# A nanobody against a lasso peptide biosynthesis B2 protein

The target is a lasso peptide biosynthesis B2 protein from a Bacteroidota bacterium, possibly a single domain of it: MSSRNPVGRFFSLSAKEKKLFAEMALLVLWADVLTLFPLRYYKRCIEHVSSRKTENEEEFIRLVKKTLSRIRKYWFKEISCLAFSVATKKLLIRHGIPCILCIGLKKDNNRLSAHAWTYYKDIILTGYIPSESYTLIATL

The starting binder is a nanobody: EVQLQASGGGLVQAGGSLRLSCAASRSGLSNWVFGWYRQAPGKQRELVASIWDETPGTYPDSVKGRFAISRDNAENTVYLQMNSLKPEDTAVYYCNTVRFGGREFWGQGTQVTVSS

Predicted starting complex, target first:
């Protein structure tokens, strides 16, 4: 089994992949700070889909999914699901792609948890939706 | 650490109204989810209202249109307005809050009794 380190794997990425990784990394840092504040301070930043056009939207979404996986695997700390979902929504709308951010509650083994996820059409990008249901609280 | 104090319960006749309050011990809870739950004797605790930040509240069908949750971040207080009360709304009502990736916190219950 070949050992894979983050530096070696990064150098093997295409220029396009590296650029998107850097963009998403900055958005995660941004969202990690902003989601500590009331929604009214950042809601407008994630409402409006840019006029930018993405030529091959489905190919771009596949690239986004790979990028999100890389960020999660190699990030220096845990990323809250709210921050990650806000960052992902911002990434998509910056590239002219509408998406939906959801907030929900789940009770599992007498523990209540709050979850956030962002999805493109019917594809969930940032979270896992278990077979268990969530109580939907909000959409953005 | 968050402490929640629920109040406003009491005895009311069917068709009446009550307003419950849930005061939080600190500020800075804007991105936390708040909820109201109720538990009747011999039954499981059920969610009756929830709110995140300043988005509209959500409700199960059993109370939709009769209950309204609201939130005052300046007062660190969440409210439950209960209208058109029915005897089946009789229960101990609890408020809670939960943060993304964090633990939940619960207030002490307040008794609501609706007489026919």
């Amino acid at each position: 089994m070949s050992s894979r380190n983050p530096v070696g794997r990064f150098f093997s990425l295409s220029a396009k992949e590296k650029k998107l990784f850097a963009e998403m990394a900055l958005l995660v840092l941004w969202a990690d700070v902003l989601t500590l504040f009331p929604l009214r301070y950042y809601k407008r930043c994630i409402e409006h889909v840019s006029s930018r056009k993405t030529e091959n939207e489905e190919e771009f979404i596949r690239l986004v999914k790979k990028t999100l996986s890389r960020i999660r695997k190699y990030w220096f700390k845990e990323i809250s699901c709210l921050a990650f979902s806000v960052a992902t929504k911002k990434l998509l709308i910056r590239h002219g792609i509408p998406c939906i951010l959801c907030i929900g509650l789940k009770k599992d083994n007498n523990r209540l948890s709050a979850h956030a996820w962002t999805y493109y059409k019917d594809i969930i990008l940032t979270g896992y939706i278990p077979s268990e249901s969530y109580t939907l609280i909000a959409t953005l | 650490e968050v402490q929640l104090q629920a109040s406003g319960g009491g005895l009311v006749q069917a068709g009446g109204s009550l307003r419950l309050s849930c005061a939080a011990s600190r500020s800075g809870l804007s991105n936390w989810v708040f909820g109201w739950y109720r538990q009747a004797p011999g039954k499981q605790r059920e969610l009756v209202a929830s709110i995140w930040d300043e988005t509209p509240g959500t409700y199960p069908d059993s109370v939709k249109g009769r209950f309204a949750i609201s939130r005052d971040n300046a007062e660190n207080t969440v409210y439950l307005q209960m209208n058109s009360l029915k005897p089946e709304d009789t229960a101990v009502y609890y408020c809670n809050t939960v943060r993304f990736g964090g633990r939940e916190f619960w207030g002490q219950g307040t008794q609501v009794t609706v007489s026919s």

The site combines helical residues of the target, including T35, L39, R40, C81 and L82, with strand residues I103, L105, R111 to A116, and T135 to L140. The nanobody approaches with all three binding loops: CDR1 near T35 and P38, CDR2 near L39 and I137, and CDR3 along L112 to A116. Numbering runs sequentially along each chain and follows no antibody scheme.

Every structure and outcome here comes from computation, with no affinity measured. Each candidate carries mutations in the binder and is compared with the template, the best design so far.

## CDR3 and the neighbouring loops

Against the target, D to N at position 53 with F to M at position 100 makes for a better predicted binder. N53 keeps the hydrogen bond to the backbone of target L39 without aspartate's charge. M100 gives up target L82 but still lies against C81, I103 and A114 to A116, a largely nonpolar surface that may suit a flexible hydrophobic chain. Elsewhere, binder N31 gains a hydrogen bond to the target's F37 backbone, while binder E54 loses its salt bridge with R40. Neither mutation can take sole credit, and both enter the template.

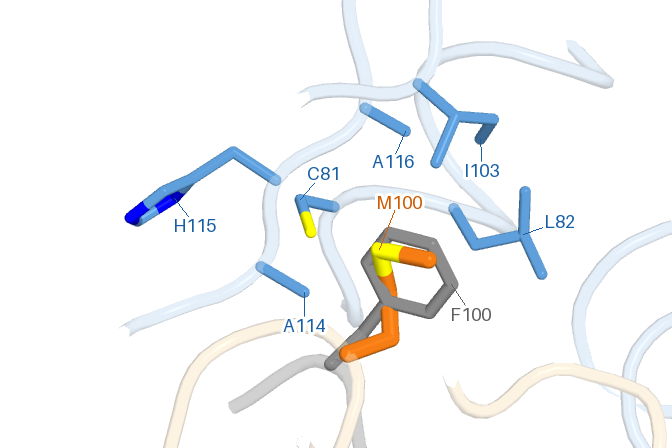
F to M at position 100 beside target C81, L82, I103 and A114 to A116, with the old side chain gray, the new one orange and target residues blue. These views use one predicted model apiece and draw its polar contacts as dashes; a bond that most other predictions lack is treated as absent in the text.

The next candidate carries G to F at position 101 and G to R at position 102, and is predicted to bind far less readily. In the template, G101 makes a backbone-to-backbone hydrogen bond with target A114, and G102 grazes L112 to A114. The candidate cannot be placed reliably on the target. Bulky side chains may crowd this close approach or prevent a turn that glycine allows.

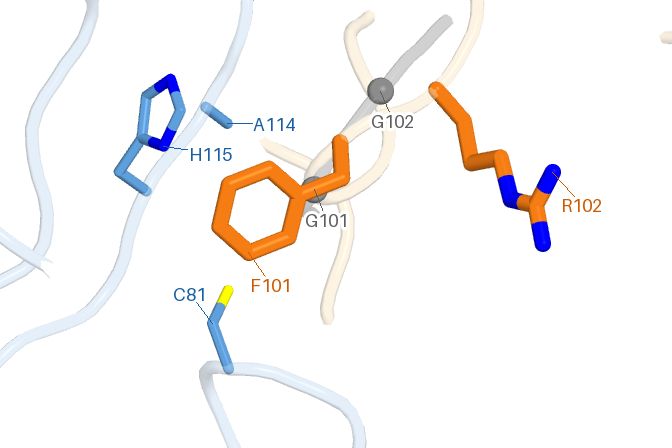
G to F at position 101 and G to R at position 102, with target C81, A114 and H115.

Our model estimates that N to F at position 31 with R to Y at position 99 greatly diminishes binding. N31 hydrogen-bonds to the backbone of target T35 and F37, which a phenylalanine side chain cannot do, whereas R99 only brushes A114. The lost bonds are a plausible cause, but no trustworthy complex emerges to confirm this or to clear the tyrosine.

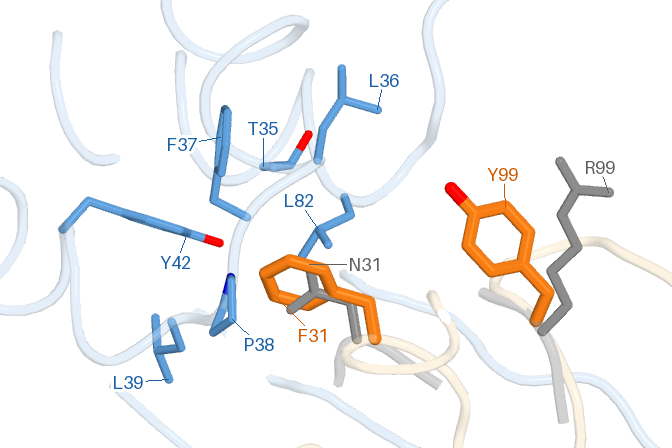
N to F at position 31 and R to Y at position 99, with target T35 to L39, Y42 and L82.

## CDR2 and the surface around I103 and I137

Relative to the template, S to L at position 50 with R to G at position 103 seems to favor complex formation in the prediction. S50 touches only target I137, while leucine also reaches L105 and T135, covering more of a mostly hydrophobic surface. R103 has no consistent partner, and the glycine just skims target L112. Binder E54 also gains a hydrogen bond to the backbone of R40, though N31 loses its bond to F37. The gain belongs to the pair, and both mutations are carried forward.

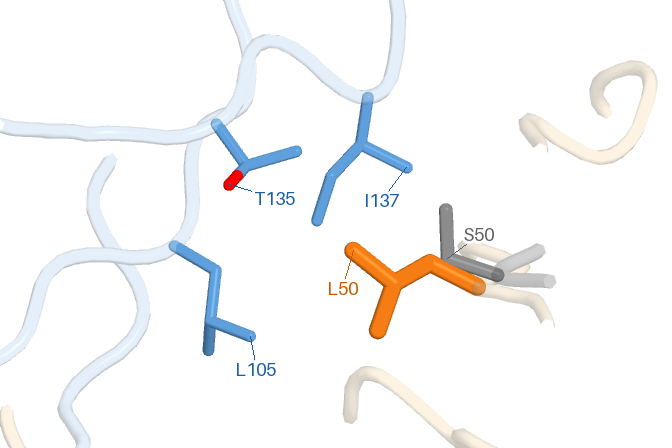
S to L at position 50, with target L105, T135 and I137.

As a result of W to Y at position 52 and E to S at position 54, much predicted affinity is lost. W52 spans target L82, I103 and L140, but the smaller tyrosine retains only I103. In the template, E54 forms both a salt bridge and a hydrogen bond with target R40, while the short, neutral serine makes no lasting contact. Either loss could matter.

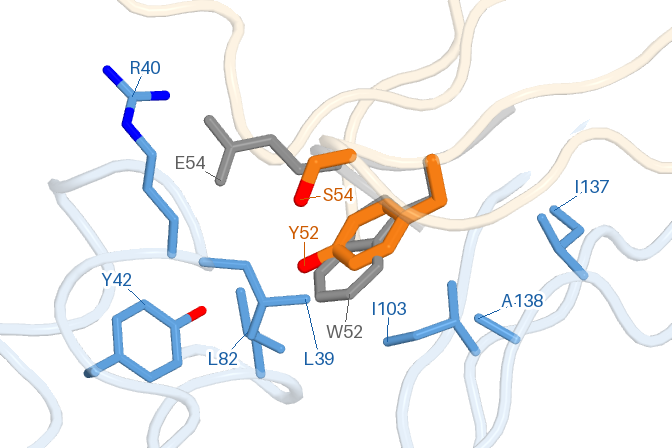
W to Y at position 52 and E to S at position 54, with target R40, L82, I103 and nearby residues.

S to D at position 30 with W to E at position 52 makes for a much worse binder in the model. S30 rests against target P38, and W52 covers the hydrophobic patch just described. The mutated binder finds no dependable placement. Putting a charged carboxylate among leucines and isoleucines is likely to be costly.

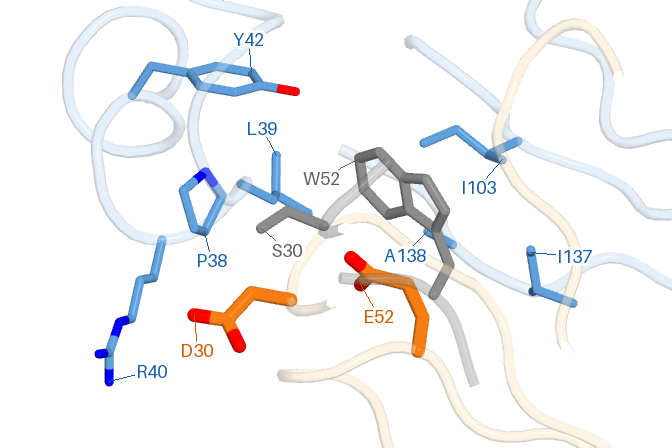
W to E at position 52 and S to D at position 30, with target P38, L39, I103 and I137.

With S to D at position 30 and R to K at position 99, the binder is expected to bind about as before. D30 still leans on target P38, and K99 keeps arginine's charge and its light touch on A114. The template stays. Since D30 is tolerated here, E52 is the likely source of the previous candidate's loss.

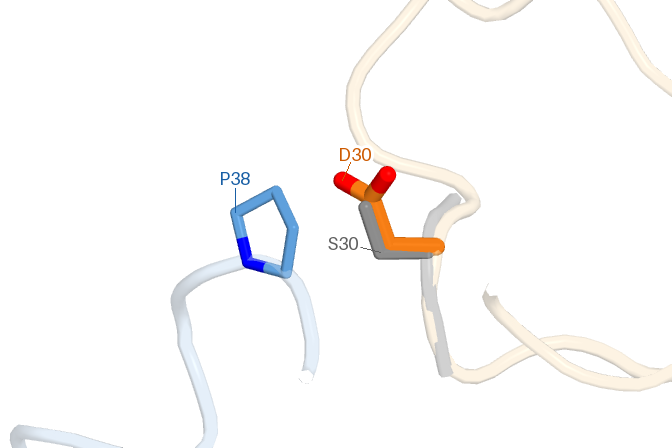
S to D at position 30, with target P38.

## The strands around L105 and L112

Our model estimates that V to T at position 98 with E to K at position 104 sharply reduces binding. V98 sits against target L105 and L112 to A114, while threonine, similar in shape but polar, keeps only L105 and S113. K104 still touches target L112, but bonds to the backbone of N110 where E104 bonds to that of L112. Both mutations probably loosen CDR3's hold on this strand.

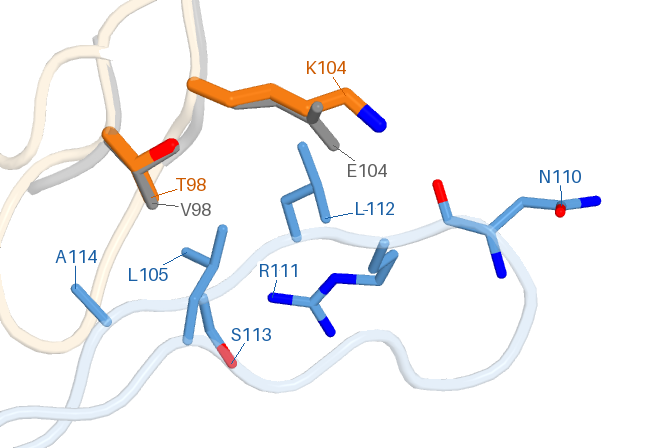
V to T at position 98 and E to K at position 104, with target L105 and N110 to A114.

Relative to the template, L to G at position 50 with G to S at position 102 seems to leave modelled complex formation about unchanged. G50 gives up target L105 and T135 and scarcely reaches I137, while S102 grazes S113. Binder V33 picks up L105 and W52 picks up A138, which may compensate. The template keeps L50, but its extra contacts appear dispensable, a warning against crediting leucine alone for the earlier gain.

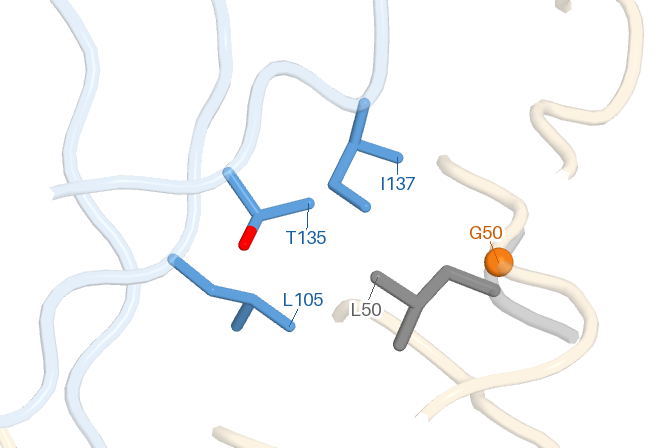
L to G at position 50, with target L105, T135 and I137.

As a result of G to T at position 103 and E to I at position 104, predicted affinity is lost. T103 has no stable target contact. I104 still lies against target L112, but its side chain cannot form a hydrogen bond, and binder V98 also loses touch with L112. Nonpolar contact may not be enough at position 104, although the threonine could also alter the loop.

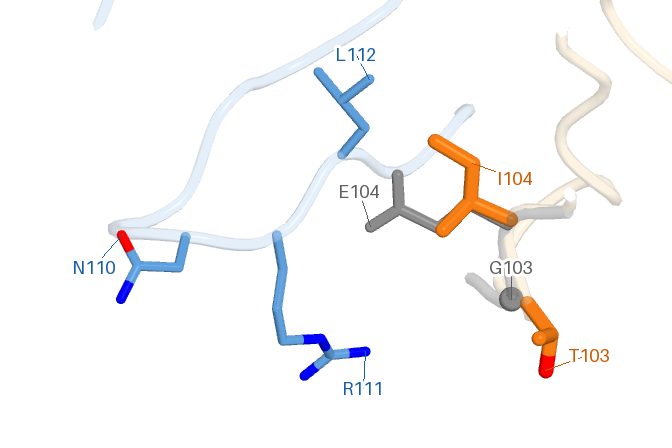
E to I at position 104 and G to T at position 103, with target N110, R111 and L112.

L to S at position 50 with V to G at position 98 makes for a far worse predicted binder. S50 only skims target L105 and I137, and G98 trades valine's broad contact for a faint one with L112. Binder V33 and N96 now reach L112, but N53 and E54 lose their hydrogen bonds to the target backbone. Because position 50 has already tolerated glycine, removing valine is the likelier cause.

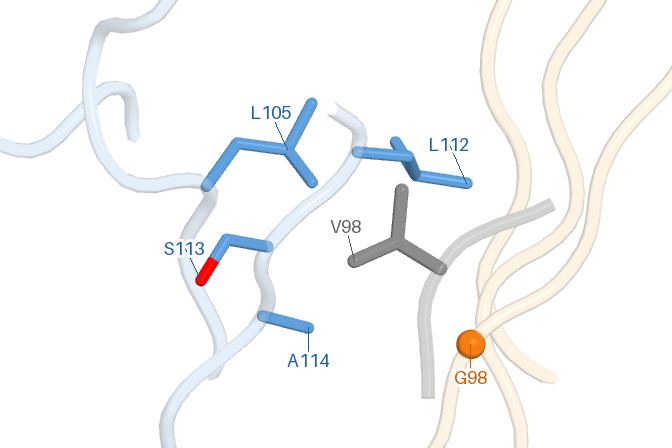
V to G at position 98, with target L105, L112, S113 and A114.

## The segment from T35 to R40 and the strands nearby

Given N to R at position 53 and V to I at position 98, the binder is predicted to bind much less readily. The long arginine bonds to the backbone of target T35 and F37 instead of L39. I98 keeps L112 to A114 but loses L105. Binder S30 also parts from P38, and E54 shifts toward L39. New bonds appear, so the contacts alone do not explain a drop this large.

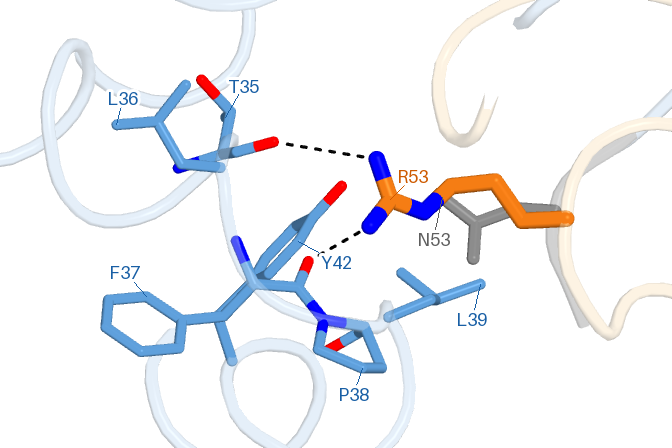
N to R at position 53, with target T35 to L39 and Y42.

Our model estimates that W to L at position 52 with R to W at position 99 greatly weakens binding. L52 touches target I103 and I137 but no longer L82 or L140, and W99 remains marginal at A114. Binder M100 picks up L82, while N53 loses its bond to L39. Together with the tyrosine and glutamate candidates, this suggests position 52 needs tryptophan's broad ring, though each replacement has a companion mutation.

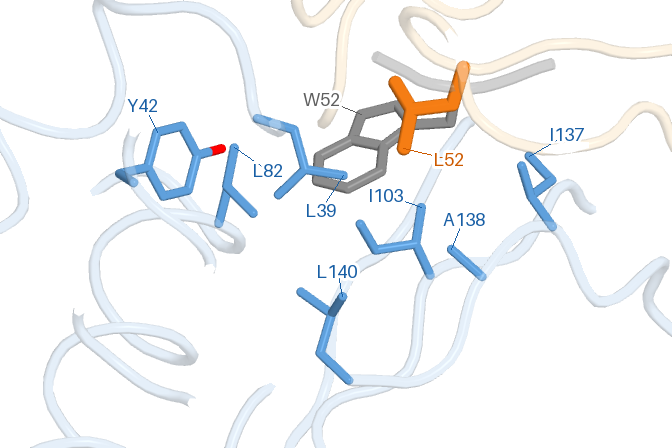
W to L at position 52, with target L82, I103, I137 and L140.

Relative to the template, T to D at position 55 with G to K at position 101 seems to strongly disfavor the modelled complex. D55 retains the contact with target A138, but K101 loses the backbone bond to A114 and gains no steady partner. Binder E54 also loses its hydrogen bond to R40. As with phenylalanine, a large side chain at 101 may block close backbone pairing, although the added charge at 55 could contribute.

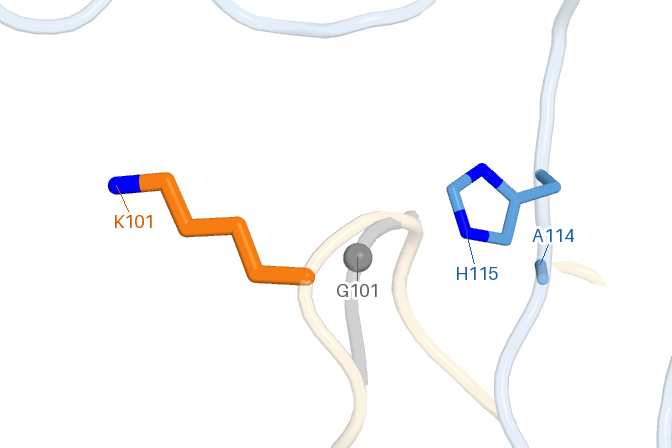
G to K at position 101, with target A114 and H115.

With S to N at position 30 and G to A at position 103, predicted affinity is neither clearly gained nor lost. N30 keeps target P38 and adds a hydrogen bond to the backbone of L36, while A103 loses glycine's slight contact with L112. The extra bond brings no evident benefit, and the template stays.

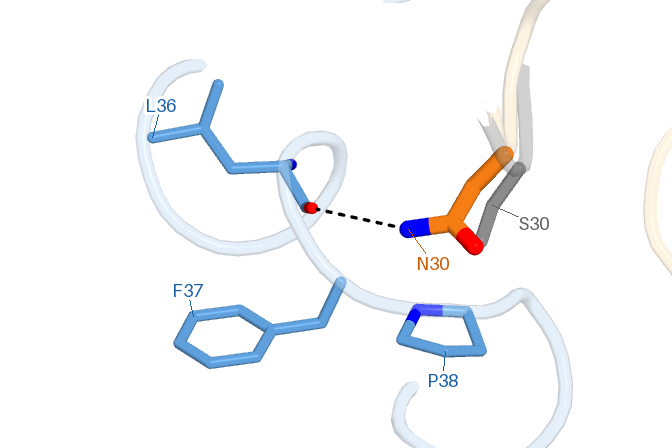
S to N at position 30, with target L36, F37 and P38.

## The whole interface

The best design overall carries S to L at position 50, D to N at position 53, F to M at position 100 and R to G at position 103. It is predicted to bind better than the starting nanobody, with a confidently modelled interface.

Its sequence is: EVQLQASGGGLVQAGGSLRLSCAASRSGLSNWVFGWYRQAPGKQRELVALIWNETPGTYPDSVKGRFAISRDNAENTVYLQMNSLKPEDTAVYYCNTVRMGGGEFWGQGTQVTVSS

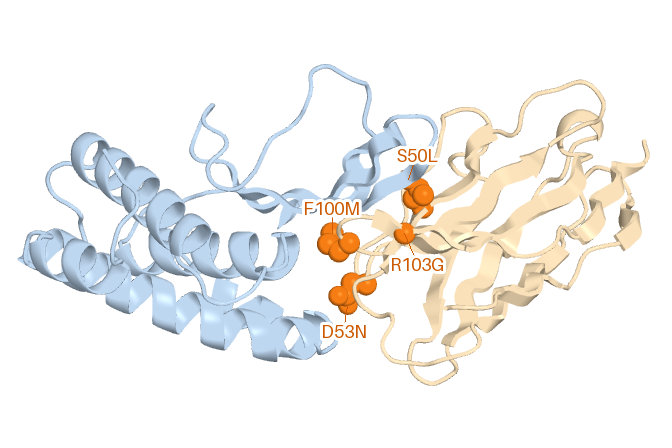
The final complex, with the target pale blue, the binder pale orange and side chains that differ from the start as orange spheres.

Because the mutations come in pairs, individual preferences remain inferences. The predictions favor a hydrophobic core of binder W52 across target L82, I103 and L140, a compact V98 against L105 and L112 to A114, and M100 beside C81 and I103. Around it, they favor polar side chains that meet the target backbone: N31 at T35, N53 at L39, E104 at L112, and E54, which also pairs with the charge of R40. Glycine at 101 appears to let the binder's own backbone bond to A114.

Binder positions 30, 50, 102 and 103 accept some small or modest replacements, and 99 accepts lysine. The predictions argue against shrinking or charging position 52, replacing the valine at 98, adding bulk at 101, and giving up the polar partners of the target's backbone.